User: The target is an HxlR family transcriptional regulator from Rhodobacterales.

Target sequence: MSPEDIPPGAPQAAEHAHGAFENAVDEVGDRWSLLIVWAAAHGTTRFDDFHRDLNVARNILSNRLRRLVDLGILEKRPVRDGARRMEYALTIKGMALRDVLGELMAWGRAWGRKFPAEVGAGAGARRS

Starting nanobody, numbered sequentially along the chain: EVQLVESGGRLVRTGGSLRLSCAASGYTFSVYSMGWFRQAPGKEREVVAAITGDGGSTMYADSVKGRFTISRDNAKNTVYLQMNSLKPEDTAVYYCARIGTVRTSSGRFISPDKWGQGTQVTVSS

The two are predicted to dock like this:
């Protein structure tokens, strides 16, 4: 549609305020954020397991995990009450994102480009 | 050990307001999501509201949206439920809960893993 379809009175300064979709993209619209949330939803908790399973550089992973914690999508918590060892866990916000990622997977299966099996992505992903 | 102690439940009139508090101890409060749940006589316990550990995101049951506000004070290890415009249907025992994670064969899910003893809220006509 053309510019004349824009409703009169639309807030012209509203480009400084993002819409909900754009805000979601700004929060989690990168490769590593999406893959981290998906991995966390499926059982990955430890930094070293994210690093191995996603085949992501440590500095990138560290930055993304910190950002996801700052956004309230993950929480960095003791593995058990009183433990010094920490793990990453999805919050109520992060778990809500799991369903969205399920739909993205379904789209990818139906329409996405086919690649050879992702050998490197799962090479070290043996669960303990 | 983890303890959650609710307070503030009492009898109030329809249209009234009430604030519940839940004092938490025995764990790192600020890194856990928390929730308020309620159970009316003869009914199953249901979620009322939840809040992330940092307080940045909240969720509400449709039946309470616009009337109830969950909040937390991480310096005081306390979560609150402000209840306004109370109705007789809000009569229940209200429970504070820490929201943990349970692992299943299909992945990880959020689930309450620690509960308080409950506080009675009664809304009269």
């Amino acid at each position: 549609m053309s510019p004349e379809d824009i409703p009169p009175g639309a807030p012209q300064a509203a480009e400084h305020a993002h819409g909900a979709f754009e805000n979601a993209v700004d929060e989690v619209g990168d490769r590593w954020s999406l893959l981290i949330v998906w991995a966390a939803a499926h059982g990955t908790t430890r930094f070293d397991d994210f690093h191995r399973d996603l085949n992501v550089a440590r500095n990138i992973l560290s930055n993304r995990l910190r950002r996801l914690v700052d956004l309230g999508i993950l929480e960095k918590r003791p593995v058990r009450d009183g433990a010094r060892r920490m793990e990453y866990a999805l919050t109520i916000k992060g778990m809500a994102l799991r369903d969205v990622l399920g739909e993205l997977m379904a789209w990818g299966r139906a329409w996405g480009r086919k690649f050879p099996a992702e050998v490197g992505a799962g090479a070290g992903a043996r669960r303990s | 050990e983890v303890q959650l102690v609710e307070s503030g439940g009492r009898l109030v009139r329809t249209g009234g307001s009430l604030r519940l508090s839940c004092a938490a101890s025995g764990y790192t409060f600020s890194v856990y999501s928390m929730g308020w749940f309620r159970q009316a006589p003869g009914k199953e316990r249901e979620v009322v509201a939840a809040i992330t550990g940092d307080g940045g995101s909240t969720m509400y049951a449709d039946s309470v949206k616009g009337r109830f506000t969950i909040s937390r004070d991480n310096a005081k290890n306390t979560v609150y439920l402000q209840m306004n415009s109370l109705k007789p249907e809000d009569t229940a025992v209200y429970y504070c809960a820490r929201i943990g994670t349970v692992r299943t064969s299909s992945g990880r899910f959020i689930s309450p893993d620690k509960w308080g003893q409950g506080t009675q809220v009664t809304v009269s006509s």

Advisor: Every structure and binding outcome here comes from computation rather than experiment.

User: Characterise the effect of the binder substitution T52R on binding.

Advisor: Very unfavourable: predicted binding falls far below that of the starting design. T52, in CDR2, rests against target T91 and I92, and the arginine variant has no reliable bound position. Arginine is probably too long for this spot, and its charge may sit badly near target K93. The starting design remains the current lead.

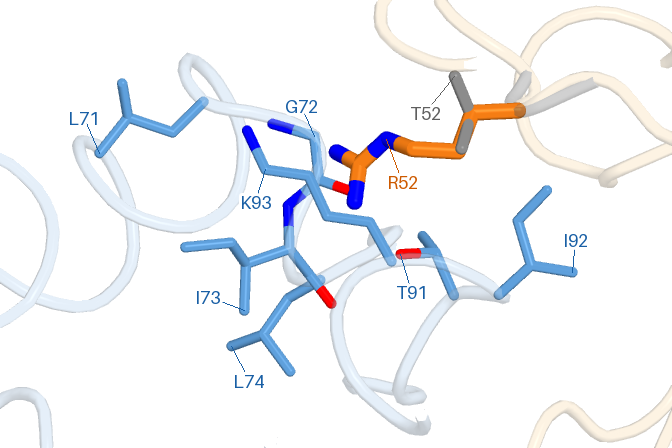
T52R is overlaid on the starting pose near target T91, I92 and K93, with the old side chain gray, the new one orange and target residues blue. In every panel, a dashed line is a polar contact in that particular model; a bond that most other predictions lack is treated as absent in the text.

User: Is the variant with Y32L, S57R and I110L better, worse or the same as the current lead?

Advisor: Worse, by prediction. In the lead, binder Y32 in CDR1 lies against target R77, S57 in CDR2 against target K93, and I110 in CDR3 against target I92 and M95. The new contacts are uncertain. Losing the aromatic ring or placing arginine beside a lysine could each hurt, but their effects cannot be separated.

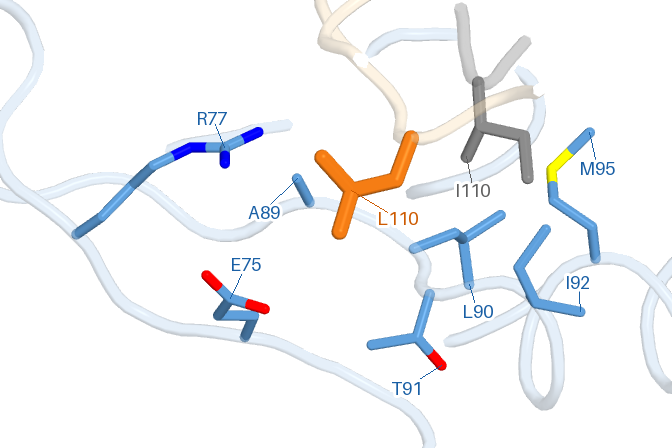
I110L is shown with target residues including T91, I92 and M95.

User: Evaluate how Y32G, S57A and I110L together affect this binder.

Advisor: The variant probably underperforms the current lead, and its modelled placement is unreliable. Glycine removes the side chain that meets target R77, alanine drops the hydroxyl beside target K93, and leucine shifts the branching next to target I92 and M95. Any of these might loosen the fit.

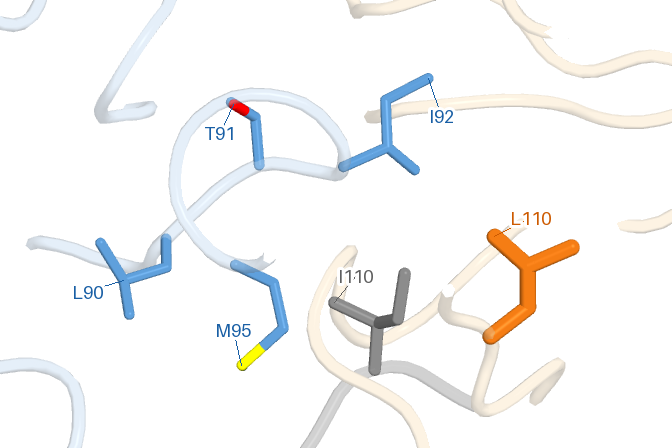
I110L is overlaid on the lead's pose beside target L90, T91, I92 and M95.

User: What do V31S, T101S and D113I do to affinity?

Advisor: Predicted affinity decreases. Binder V31 in CDR1 leans on target R77. In CDR3, T101 only grazes target R77 and A89, and D113 has no consistent partner on the target. With no dependable pose for the variant, the contacts do not reveal which substitution is responsible.

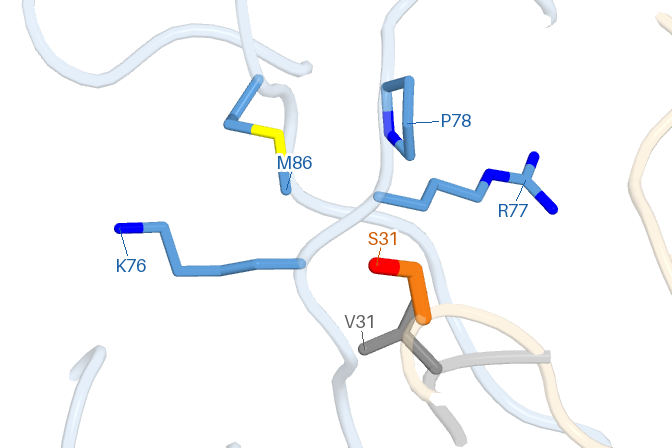
V31S is shown near target K76, R77, P78 and M86.

User: Is R108N an upgrade?

Advisor: Yes, a large predicted upgrade, and it becomes the current lead. R108, in CDR3, makes a backbone hydrogen bond to target A41, lies against target G43 and T45, and forms a salt bridge with target E87. Asparagine gives all this up and merely brushes target R98.

Elsewhere, binder T101 gains a hydrogen bond to target E87 and contact with A89, and binder V102 settles against target A41, while binder I110 eases away from target M95. Removing the long arginine may let CDR3 seat itself better, which suggests that a residue with many contacts can still hold its loop back.

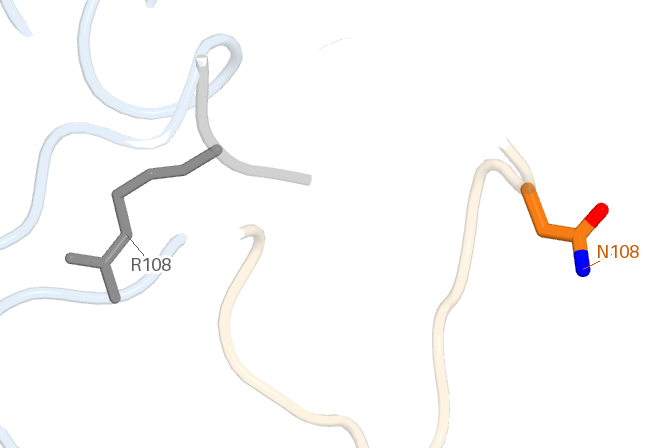
R108N is shown with the old binder laid onto the new pose and no target residue near enough to draw.

User: Characterise the combined effect of Y32L, G53L and I110L.

Advisor: Strongly unfavourable in the prediction, with no clear binding pose. In the new lead, binder Y32 meets target R77, G53 in CDR2 hydrogen bonds through its backbone to target E75, and I110 lightly touches target I92 and M95. Leucine in place of glycine may crowd that backbone bond, though the other substitutions could contribute.

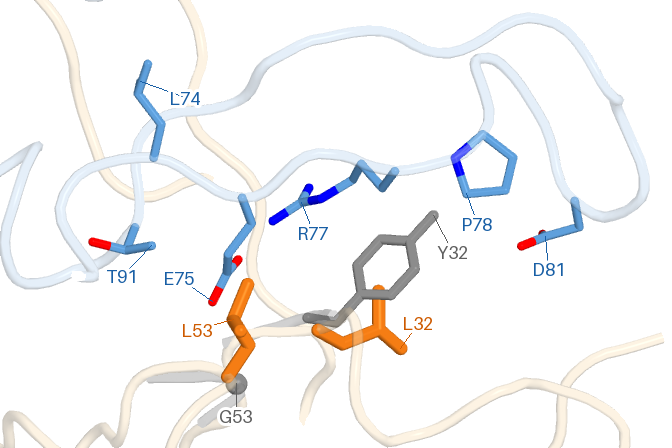
Y32L and G53L are overlaid on the lead's pose near target E75, R77 and T91.

User: Is the I51V variant better, worse or the same?

Advisor: About the same in predicted binding, so the lead keeps I51. Both isoleucine and valine at this CDR2 position only skim target I92, which may be why shortening the side chain matters little.

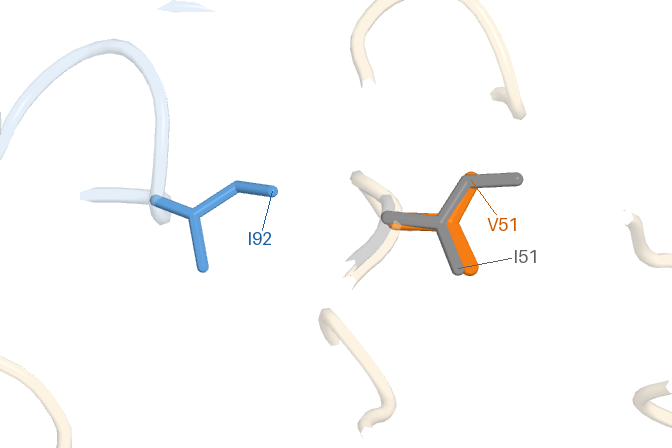
I51V is shown beside target I92.

User: Evaluate A50L with G100Y against the current lead.

Advisor: The variant is expected to underperform by a wide margin. Binder A50 in CDR2 sits against target I92, while G100 in CDR3 has faint contact with target R77 and M95. Both replacements add bulk, and no trustworthy pose emerges. Crowding is plausible at either position.

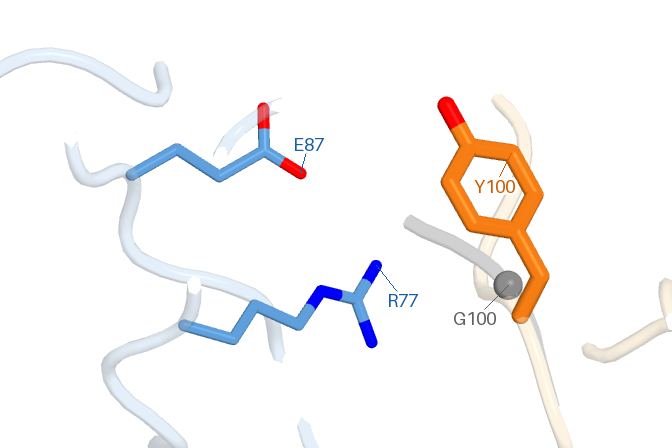
G100Y is shown with target R77 and E87.

User: Evaluate the effect of Y32K on affinity.

Advisor: Computed affinity decreases sharply. Binder Y32 lies against target R77, whereas the lysine variant cannot be placed with confidence. An aromatic ring can pair well with arginine's flat, positively charged end. Lysine probably loses that fit and adds charge repulsion.

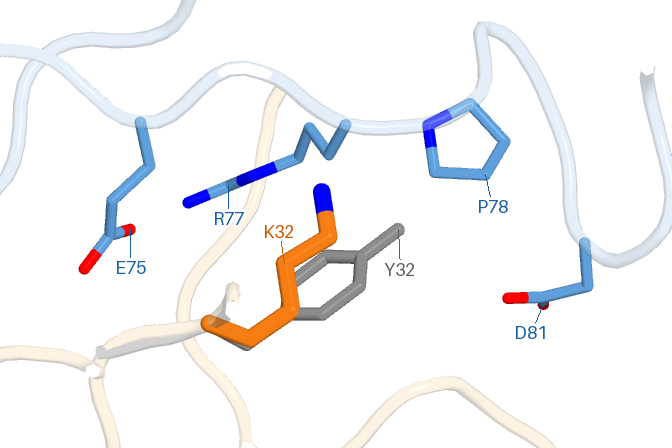
Y32K is overlaid on the lead's pose near target E75, R77, P78 and D81.

User: Is Y32L with S33D an upgrade?

Advisor: No, a large predicted downgrade, with the new contacts unresolved. Binder S33 in CDR1 hydrogen bonds to target E75 through both backbone and side chain, and it also touches target I92 and bonds to its backbone. Aspartate would bring a negative charge next to that glutamate. Repulsion is a reasonable guess, but the ring facing target R77 disappears too.

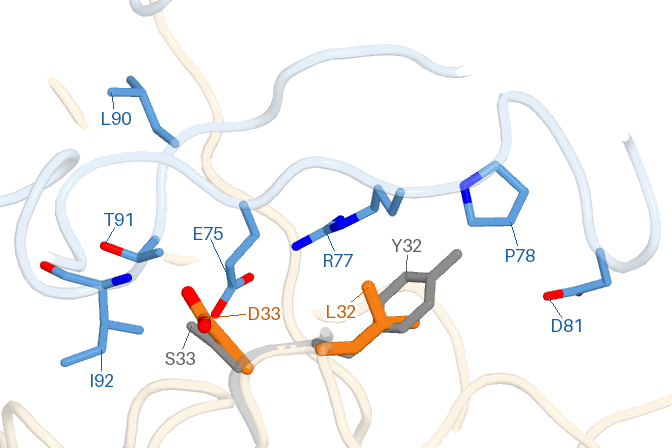
S33D and Y32L are overlaid on the lead's pose near target E75, R77 and I92.

User: Characterise the effect of Y32D with G100Y.

Advisor: Unfavourable: modelled binding suffers greatly, and the pose is uncertain. Aspartate might seem a suitable partner for target R77, but it lacks the broad surface of binder Y32 and would lie near acidic target E75 and D81. Tyrosine may also be too large where binder G100 grazes target R77 and M95.

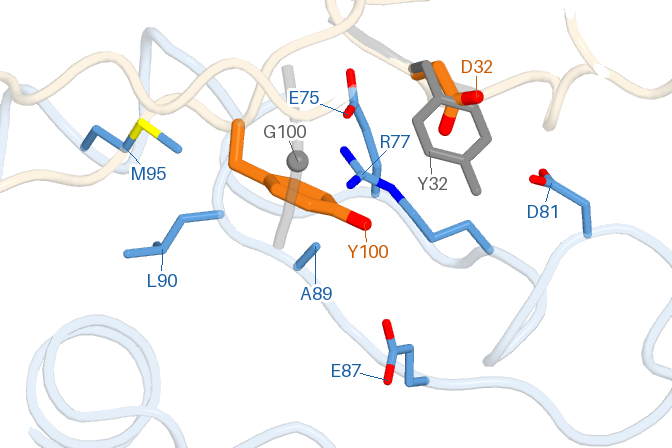
G100Y and Y32D are overlaid on the lead's pose near target E75, R77, D81 and M95.

User: Is the variant with I51L, T58L and G100E better, worse or the same?

Advisor: Far worse, by prediction, with no convincing bound arrangement. In the lead, CDR2 residues I51 and T58 only brush target I92, and binder G100 is just within reach of target R77 and M95. Such light contacts do not explain the loss. Binder position 100 may need glycine's small size or flexibility, but it is not changed alone here.

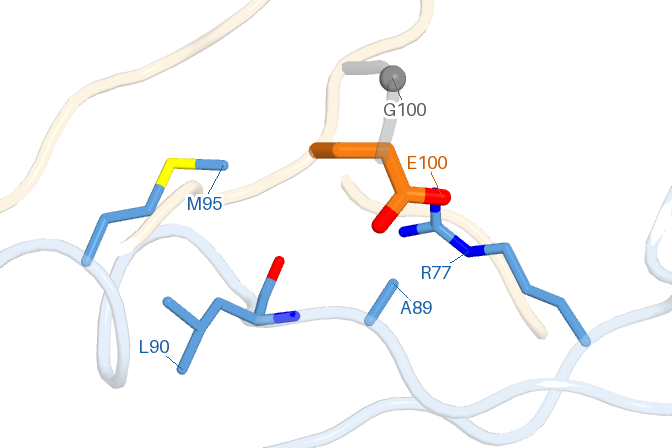
G100E is overlaid on the lead's pose near target R77, A89, L90 and M95.

User: Evaluate how V31S, D54R and T104G affect this binder.

Advisor: The variant is predicted to outperform the current lead and takes its place, keeping R108N. Where binder V31 leans on target R77, serine lightly touches target E75, K76 and R77. In CDR2, D54 grazes target G72, and arginine extends that faint contact to target V69 and D70. In CDR3, T104 skims target A41 and G43, and glycine skims only A41.

Binder G100 gains a backbone hydrogen bond to target R77, while binder V102 and S105 lose their packing against target A41 and H42, respectively. A positive charge near target D70 may help, as may the new bond, but the credit belongs to the set.

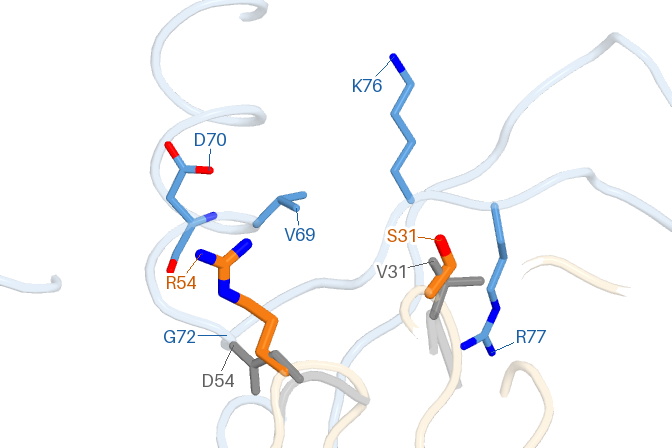
V31S and D54R are shown with target V69, D70, G72, K76 and R77.

User: How do T52N and G53L affect affinity?

Advisor: Expected affinity drops steeply, and the variant has no well-defined pose. Binder T52 fits against target T91 and I92, and the backbone of binder G53 bonds to target E75. Asparagine lacks threonine's compact, branched shape and leucine adds bulk, so either could disturb this close approach.

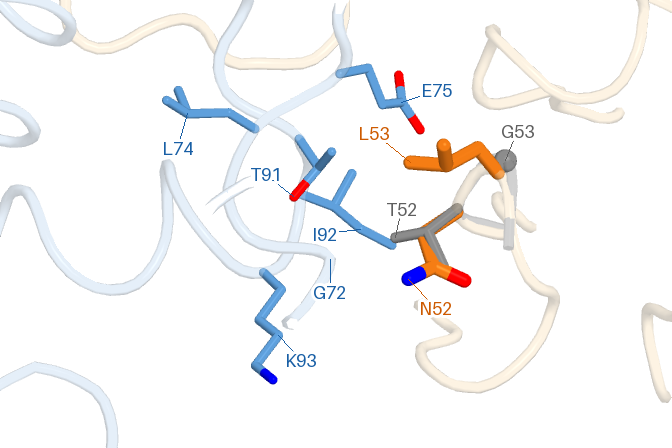
T52N and G53L are overlaid on the lead's pose near target E75, T91 and I92.

User: Is S106Q an upgrade?

Advisor: No, more of a predicted sidegrade, so the lead keeps S106. This CDR3 serine makes a backbone hydrogen bond to target R98, while glutamine has no lasting target contact. That bond apparently contributes little overall.

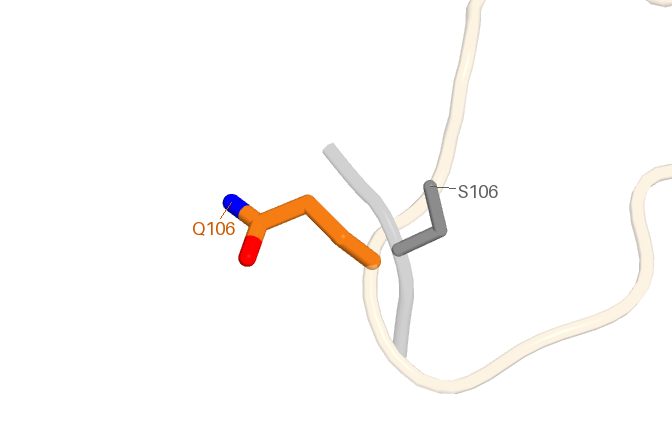
S106Q is shown with no target residue near enough to draw.

User: Characterise the effect of A50V with T101S.

Advisor: Favourable: predicted binding improves, and this variant becomes the current lead. Valine keeps the contact that binder A50 has with target I92, offering more nonpolar surface. Binder T101 hydrogen bonds to target R77 and E87 and rests against E87 and A89, whereas serine only brushes target R77.

Meanwhile, binder R54 gains packing against target V69, and binder V102 against target T91 and I92. Better hydrophobic contact may outweigh the lost bonds, though neither substitution can be credited alone.

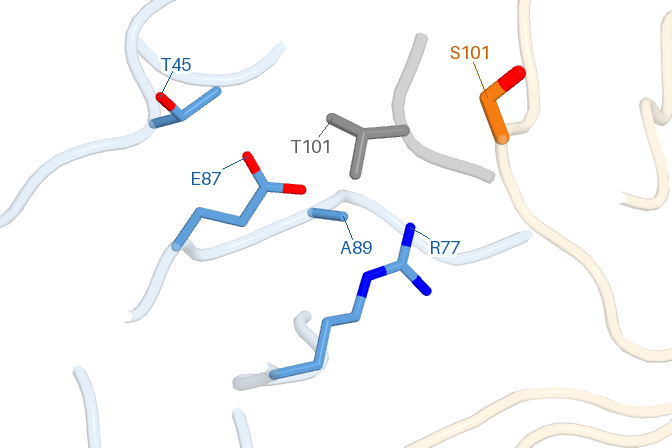
T101S is shown with target T45, R77, E87 and A89.

User: Which design is best overall?

Advisor: The one carrying V31S, A50V, D54R, T101S, T104G and R108N. It is predicted to bind far better than the start, with a confidently modelled interface.

Its sequence: EVQLVESGGRLVRTGGSLRLSCAASGYTFSSYSMGWFRQAPGKEREVVAVITGRGGSTMYADSVKGRFTISRDNAKNTVYLQMNSLKPEDTAVYYCARIGSVRGSSGNFISPDKWGQGTQVTVSS

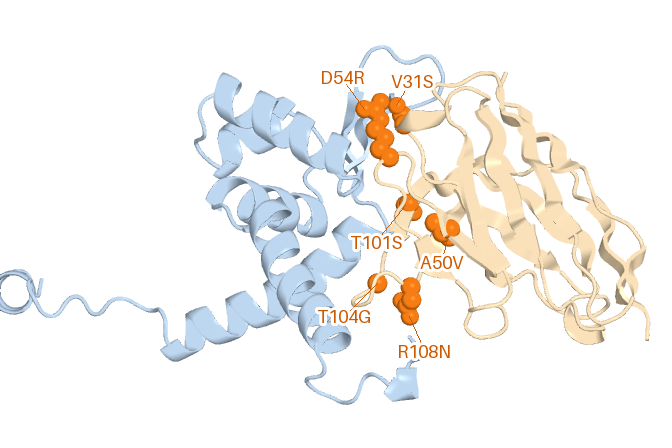
The whole final complex is shown with the target pale blue, the binder pale orange and side chains that differ from the start as orange spheres.

User: What does this target want from a binder?

Advisor: The predictions favour hydrogen bonds along the target strand from E75 to R77, made by small binder residues. S33 and the G53 backbone bond to target E75, S31 to the backbone of target K76, and the G100 backbone to target R77. They also favour keeping the aromatic binder Y32 against target R77.

Around target T91, I92 and M95, they favour compact, largely nonpolar side chains: binder V50, T52, V102 and I110, with binder S57 beside target K93. Positive charges meet the acidic sites, with salt bridges from binder R54 to target D70 and from binder R98 to target D81. At binder position 108, asparagine is strongly preferred to arginine, while I51V and S106Q make little difference.

The clearest substitutions to avoid are T52R and Y32K, each predicted to be very damaging alone. Larger residues at binder G53 or G100, aspartate at 33 and leucine at 50 also look risky, although that evidence comes only from combined substitutions.